A minibinder against EARP and GARP complex-interacting protein 1

The starting design is a 71-residue minibinder that lays two helices against EARP and GARP complex-interacting protein 1, mainly around the C-terminal end of the target sequence.

Target: IQVYCIENAHGQLVRDLDFNPNKQYYLASCGDDCKVKFWDTRNVTEPVKTLEEHSHWVWNVRYNHSHDQLVLTGSSDSRVILSNMVSISSEPFGHLVDDDDVSDQEDHQPEEKSKEPLQDNVIATYEEHEDSVYAVEWSSADPWLFASLSYDGRLVINRVPRALKYHILL

Starting design: GLTFNVLLTPDDEENRQARLRLMQAIDDLPDPDEPVIVNFLLSPGMSRRSRRRQERVTDSYGRRPNIRFYQ

Folding the sequences together gives this model.
């Protein structure tokens, strides 16, 4: 039984998809139109976000297993891109809402500086490969490590920058 | 193997600094497969926010087979 269909998700071949590990109904897709798109499957008329950072076919898209703002993509442009998609993540304001925080927001101070989601950005572009990157994957043991494979015959392992790791966890 | 004893108190900023020191120490290990034991000593007055932060650190590193967390 078909649950839903995203018609015309990409302008060309759709190469990969990955479901958000922390948000039900959310997934990412990528394809030969050089785009990465993010979807809320409850309303598939338009993607919630589109990335156009790659200049060639995007082979893979992978959410970090734990920190769903961290998204890896690999492409025939020989690049691996690590993106911070905080605005569509499970923590779009950079933190979980706490009942203690809400209680501290007594009626006499209703304004909030953190009402708006944090902005998305490209964290890093990895140009270590000299040919198409056809696979990217997060380590299952260490959530801050990831690997990429290329037709250049190399397996490359990279790490999320420590400053960002600390910002996410603390 | 290495053992870290981390005291978490009702003071959220002290807890943040303690977690930072723990994370820096783990990241700076010369052998990434070095066995590590982390004992969290939890005070009864800890905020819900600090408890959630401690859980996030545990979850993020708890997949690594060389690191064991205890409360």
């Amino acid at each position: 039984i078909q649950v839903y269909c995203i018609e015309n998700a990409h302008g060309q071949l759709v190469r990969d998809l990955d479901f958000n590990p922390n948000k039900q109904y959310y997934l990412a897709s990528c394809g030969d139109d050089c785009k990465v798109k993010f979807w809320d499957t409850r309303n598939v008329t338009e993607p919630v976000k589109t990335l156009e950072e790659h200049s060639h076919w995007v082979w893979n898209v992978r959410y970090n297993h734990s920190h769903d703002q961290l998204v890896l993509t690999g492409s025939s442009d020989s690049r691996v891109i690590l993106s911070n998609m905080v605005s569509i993540s499970s923590e779009p304001f950079g933190h979980l809402v706490d009942d203690d925080d809400v209680s501290d927001q007594e009626d006499h101070q209703p304004e909030e500086k953190s009402k708006e989601p944090l902005q998305d950005n490209v964290i890093a572009t990895y140009e270590e490969h000299e040919d198409s990157v056809y696979a990217v994957e997060w380590s299952s043991a260490d959530p801050w490590l990831f690997a990429s494979l290329s037709y250049d015959g190399r397996l490359v392992i990279n790490r999320v920058p420590r400053a960002l790791k600390y910002h996410i966890l603390l | 193997g290495l053992t870290f004893n981390v005291l978490l108190t009702p003071d959220d900023e002290e807890n943040r600094q303690a977690r930072l020191r723990l994370m820096q120490a783990i990241d700076d290990l010369p052998d990434p497969d070095e066995p590590v034991i982390v004992n969290f000593l939890l005070s009864p007055g800890m905020s819900r926010r600090s408890r959630r932060r401690q859980e996030r650190v545990t979850d993020s590193y708890g997949r690594r087979p060389n690191i064991r967390f205890y409360q």

From the binder's first helix, Arg16, Leu20, Met23 and Gln24 cover a hydrophobic patch formed by target Tyr166, Leu169 and Leu170, while Asp27 and Asp28 pair with target Lys165 and Arg162. From the second helix, Arg56 pairs with target Glu91, and Ser60 and Tyr61 hydrogen-bond to target Trp144 and Lys165, respectively. All structures and binding effects here are computed, not measured.

The predicted outcome of histidine in place of Leu20 and lysine in place of Asp28 is a large loss of binding. The mutant cannot be placed reliably on the target, so any explanation rests on the old contacts. Histidine is probably a poorer partner than leucine for target Tyr166 and Leu170, and lysine puts a positive charge where aspartate paired with target Arg162.

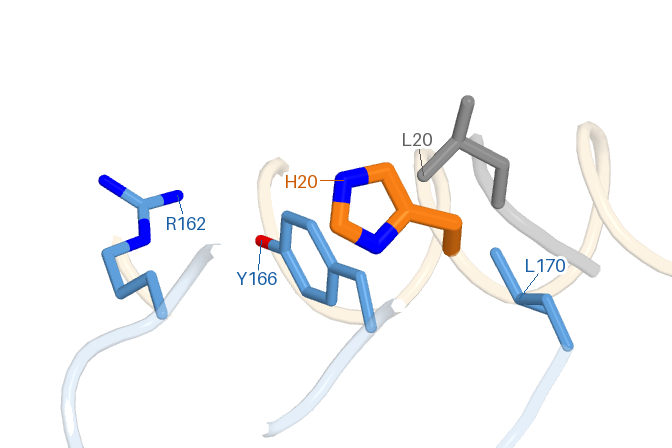
Histidine (orange) in place of Leu20 (gray), overlaid on the earlier pose, with target Arg162, Tyr166 and Leu170 in blue. These views use one predicted model apiece and draw its polar contacts as dashes; the description keeps to bonds found in a majority of the models.

With leucine in place of Met23 and aspartate in place of Tyr61, predicted binding falls sharply, and no dependable arrangement emerges. Methionine touches target Tyr166, Leu169 and Leu170, a span that branched leucine may not match. Aspartate could attract target Lys165, but it lacks the ring that tyrosine offers that residue. Either mutation could be responsible.

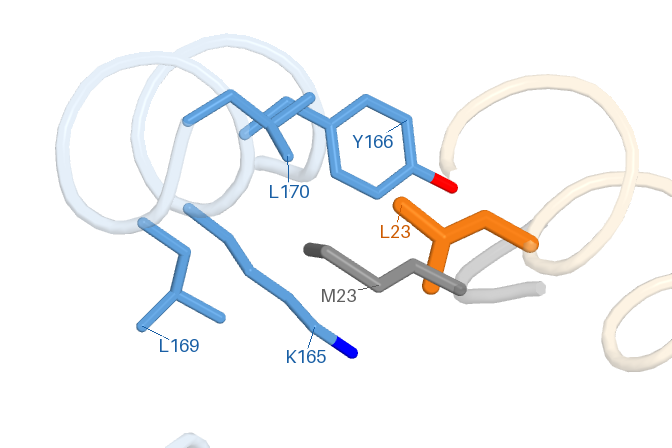
Leucine in place of Met23, overlaid on the earlier pose, with target Lys165, Tyr166, Leu169 and Leu170.

The mutant with lysine in place of Leu20 and glutamate in place of Asp27 shows much poorer modelled binding. Its position is uncertain. Lysine brings charge to the hydrophobic patch, and glutamate, though still acidic, may be too long to reproduce aspartate's bonds to target Lys165 and Tyr166.

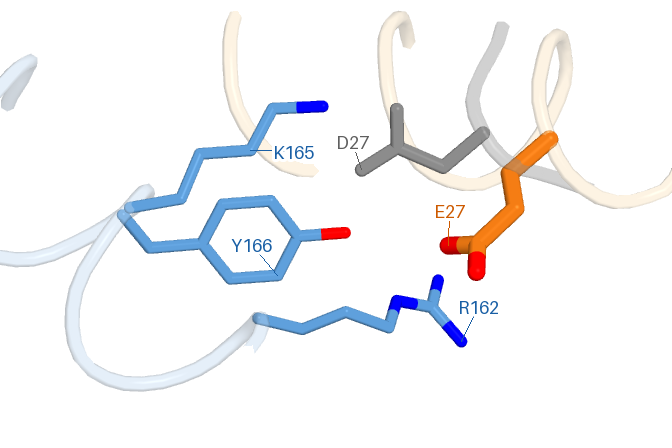
Glutamate in place of Asp27, overlaid on the earlier pose, with target Arg162, Lys165 and Tyr166.

Set against the running best, still the starting design, the mutant with tyrosine in place of Phe4 and serine in place of Gly62 is predicted to bind better. Neither position keeps contact with the target before or after, and binder Tyr61 stops resting against target Lys165, so the contacts do not explain the gain. Serine may steady the second helix relative to flexible glycine. Both mutations are carried forward.

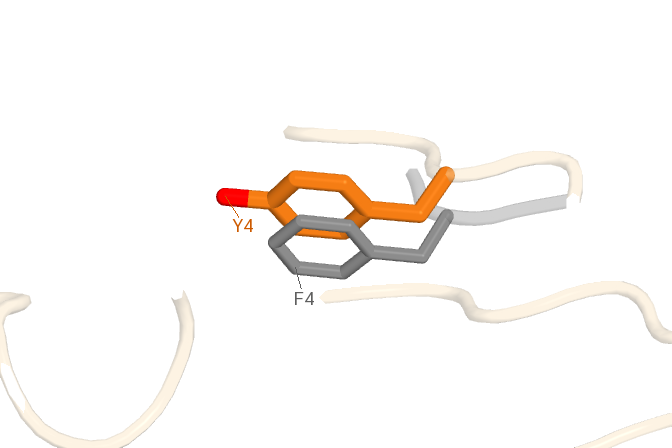
Tyrosine in place of Phe4, with no target residue near enough to draw.

The computed result of tyrosine in place of Arg49 and arginine in place of Ser60 is a large loss. Tyr49 gains contact with target Leu96, and Arg60 still touches target Leu169, but the hydrogen bond to target Trp144 disappears. So do those from binder Tyr61 to target Lys165 and from the backbone of binder Asp27 to target Arg162, suggesting that the larger side chains shift the fit.

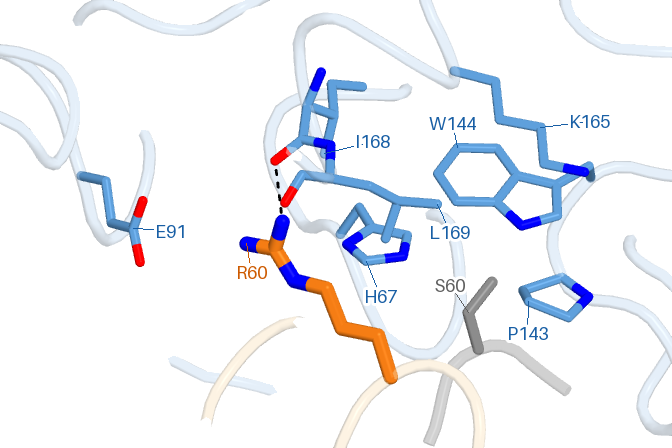
Arginine in place of Ser60, with target residues including Trp144, Lys165 and Leu169.

If the binder takes histidine in place of Gln24 and threonine in place of Asp27, expected binding drops steeply. The complex is too uncertain to read. Both original residues touch target Tyr166, and neutral threonine cannot replace the salt bridge to target Lys165, which is a plausible part of the cost.

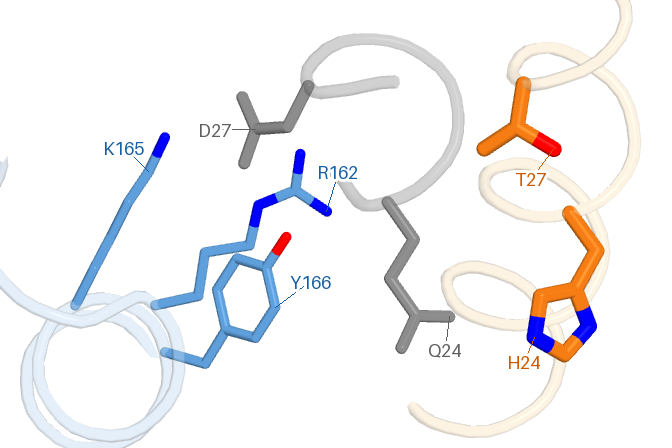
Threonine in place of Asp27 and histidine in place of Gln24, overlaid on the earlier pose, with target Arg162, Lys165 and Tyr166.

The mutant with alanine in place of Arg16 and isoleucine in place of Gln24 shows far weaker predicted binding, with no settled placement. Alanine removes the long side chain that lay against target Leu170. Isoleucine is hydrophobic, but its branching near the backbone may suit target Tyr166 less well than glutamine's flexible chain.

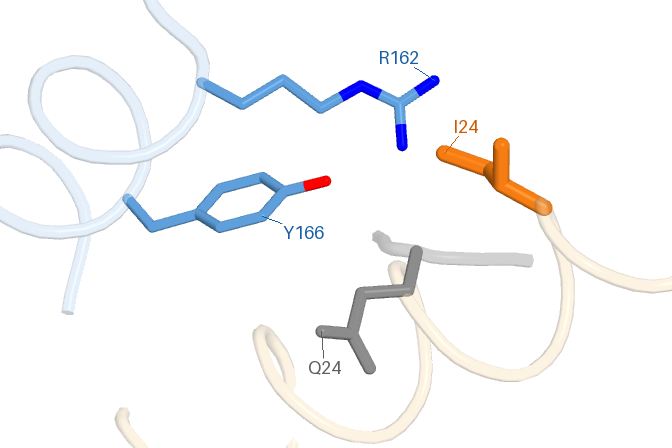
Isoleucine in place of Gln24, overlaid on the earlier pose, with target Arg162 and Tyr166.

Compared with the running best, the mutant with serine in place of Gln24 and tryptophan in place of Arg53 is computed to bind far worse. The short serine only grazes target Tyr166, while tryptophan lies against target Leu170 as arginine did. Reduced cover of the tyrosine is the visible change, although tryptophan's bulk may also matter.

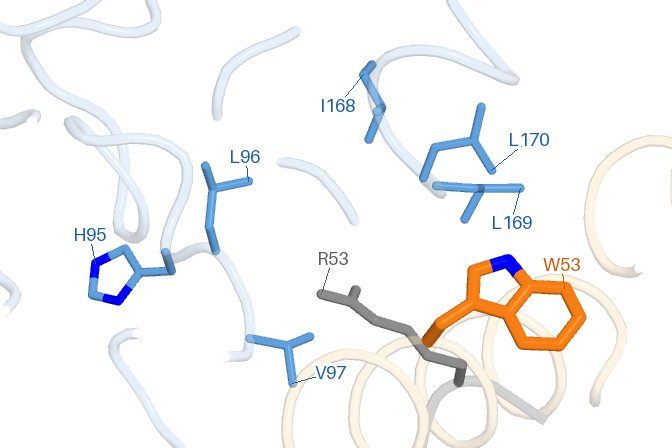
Tryptophan in place of Arg53, with target residues including His95, Leu96 and Leu170.

The modelled effect of aspartate in place of Met23 and serine in place of Asp28 is a large loss. No trustworthy fit is found. A carboxylate in the middle of the hydrophobic patch would be costly to strip of water, and serine gives up the salt bridge to target Arg162.

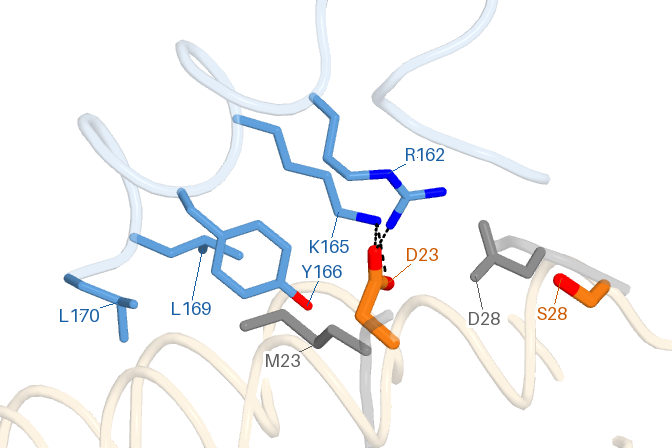
Aspartate in place of Met23 and serine in place of Asp28, with target residues including Arg162, Tyr166 and Leu169.

With leucine in place of Arg19 and aspartate in place of Ser60, predicted binding goes down sharply, and the binder's orientation is left in doubt. In the running best, Arg19 leans on target Leu170 and Ser60 bonds to target Trp144. The pair removes a positive charge at one contact and adds a negative charge at the other, and this mutant alone cannot separate the effects.

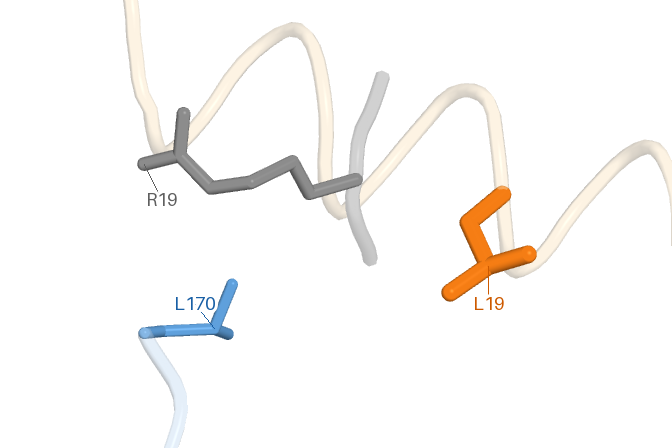
Leucine in place of Arg19, overlaid on the earlier pose, with target Leu170.

The mutant with leucine in place of Ser60 and tyrosine in place of Arg63 shows much poorer computed binding. Leu60 touches target His67 and Leu169, and Tyr63 lies along target Asp142, Pro143 and Trp144, but the old hydrogen bonds to target Trp144 and the backbone of target Ser140 are gone. Binder Asp27 and Tyr61 also lose hydrogen bonds to target Arg162 and Lys165, and binder Arg53 leaves target Leu170. The new packing apparently does not repay these losses.

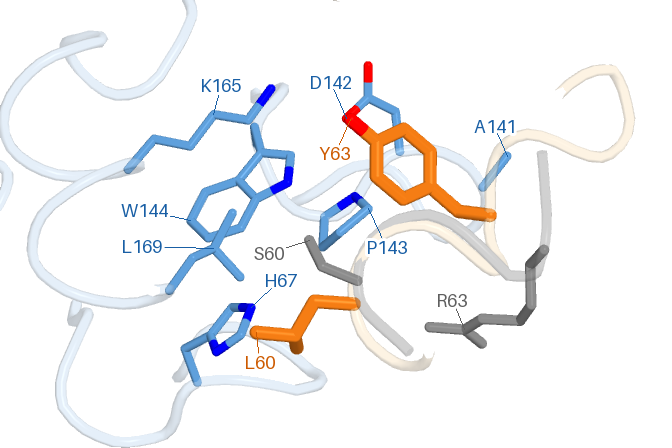
Tyrosine in place of Arg63 and leucine in place of Ser60, with the old binder overlaid on the new pose near target His67, Pro143, Trp144 and Leu169.

Against the running best, the mutant with alanine in place of Met23 and proline in place of Asp27 is predicted to bind far worse. It finds no convincing seat on the target. Alanine is probably too small to cover the hydrophobic patch, while proline removes the charge facing target Lys165 and may distort the first helix.

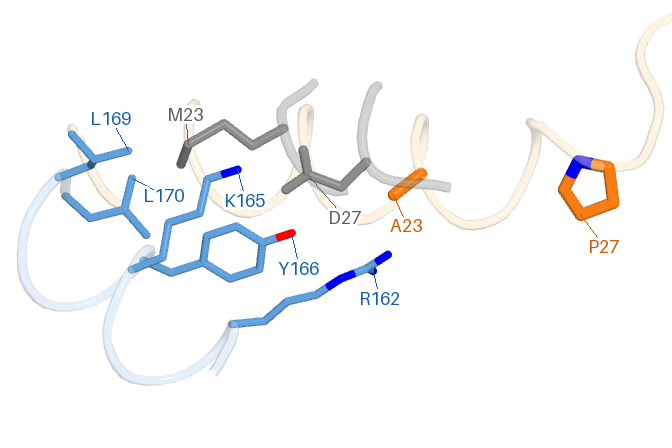
Proline in place of Asp27 and alanine in place of Met23, overlaid on the earlier pose, with target residues including Lys165, Tyr166 and Leu169.

The predicted outcome of leucine in place of Gln54 and aspartate in place of Ser60 is an improvement. Asp60 keeps the hydrogen bond to target Trp144 and the contact with target Leu169, and now also rests against the tryptophan. Elsewhere, binder Arg19 bonds to the backbone of target Leu170, binder Tyr61 settles back against target Lys165, and binder Arg63 meets target Pro143. Position 54 has no lasting target contact in either form, so any help from leucine is presumably indirect. Since aspartate is accommodated here, its earlier failure may have come from the accompanying loss of Arg19. This mutant becomes the running best.

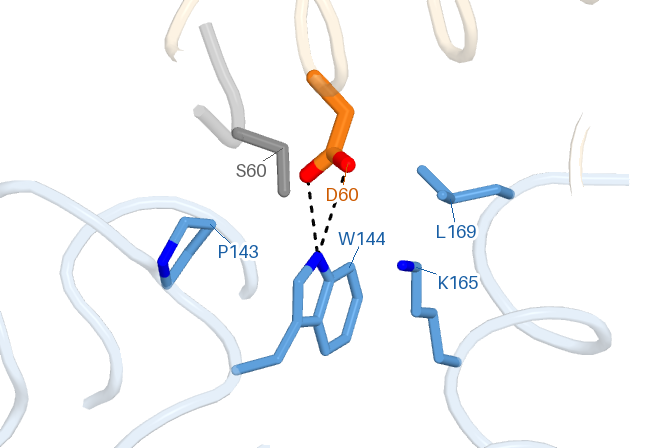
Aspartate in place of Ser60, with target Pro143, Trp144, Lys165 and Leu169.

If the binder takes glutamate in place of Gln17 and isoleucine in place of Met46, modelled binding stays about the same. This fits their locations, in the first helix and a loop, where neither old nor new side chains engage the target consistently. The mutations are not kept.

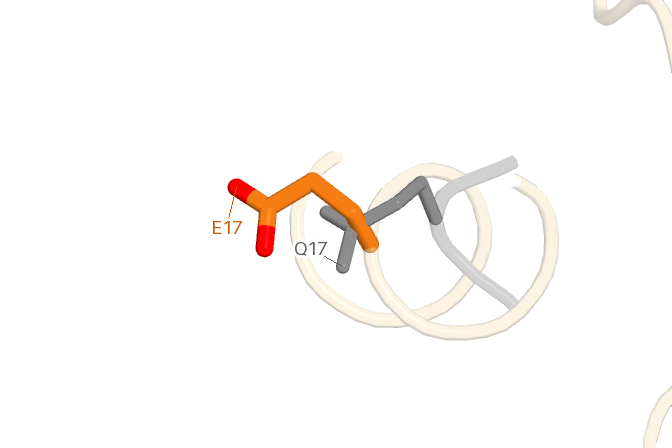
Glutamate in place of Gln17, with no target residue near enough to draw.

The mutant with aspartate in place of Arg21 and tyrosine in place of Arg64 shows essentially unchanged predicted binding. Neither position holds a target contact before or after. Binder Arg63 trades its hydrogen bond to target Ser66 for a salt bridge with target Asp142, and binder Arg53 reaches target His95, with no evident net benefit. The running best stands.

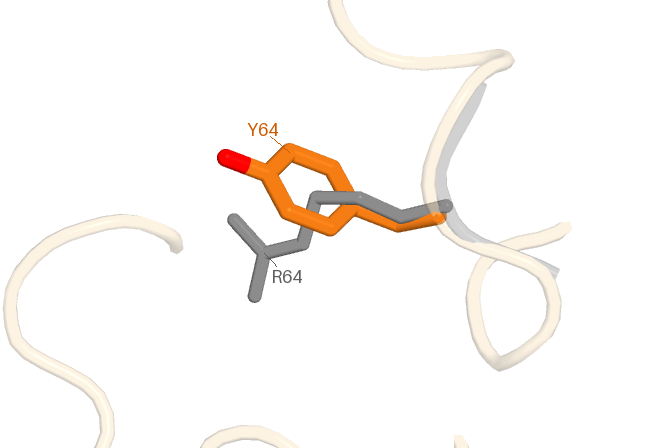
Tyrosine in place of Arg64, with the old binder overlaid on the new pose and no target residue near enough to draw.

The best design overall carries tyrosine in place of Phe4, leucine in place of Gln54, aspartate in place of Ser60 and serine in place of Gly62. Its interface is modelled with confidence, and it is predicted to bind far better than the start.

Final design: GLTYNVLLTPDDEENRQARLRLMQAIDDLPDPDEPVIVNFLLSPGMSRRSRRRLERVTDDYSRRPNIRFYQ

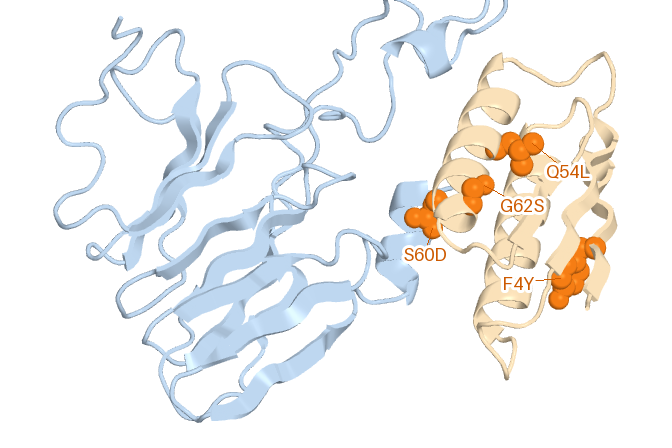
The final complex, with the target pale blue, the binder pale orange and side chains that differ from the start as orange spheres.

The predictions favor a binder that covers target Tyr166, Leu169 and Leu170 with hydrophobic side chains, here Leu20, Met23 and Val57, bordered by the long polar chains of Arg16, Arg19, Gln24 and Arg53. Around this core they favor complementary charge: binder Asp27 and Asp28 face target Lys165 and Arg162, and binder Arg49, Arg52 and Arg56 face target Asp100, Asp98 and Glu91. Binder position 60 appears to need a small polar side chain that can hydrogen-bond to target Trp144, with binder Tyr61 alongside to hold target Lys165.

Because the mutations come in pairs, preferences at single positions remain inferences. The predictions argue against polar or charged residues at binder positions 20 and 23, against shortening or reshaping Met23 and Gln24, against replacing Arg16, Arg19, Asp27 or Asp28, and against bulk at position 60. The favored designs leave the contact face of the first helix intact and make their changes in the second helix or away from the interface.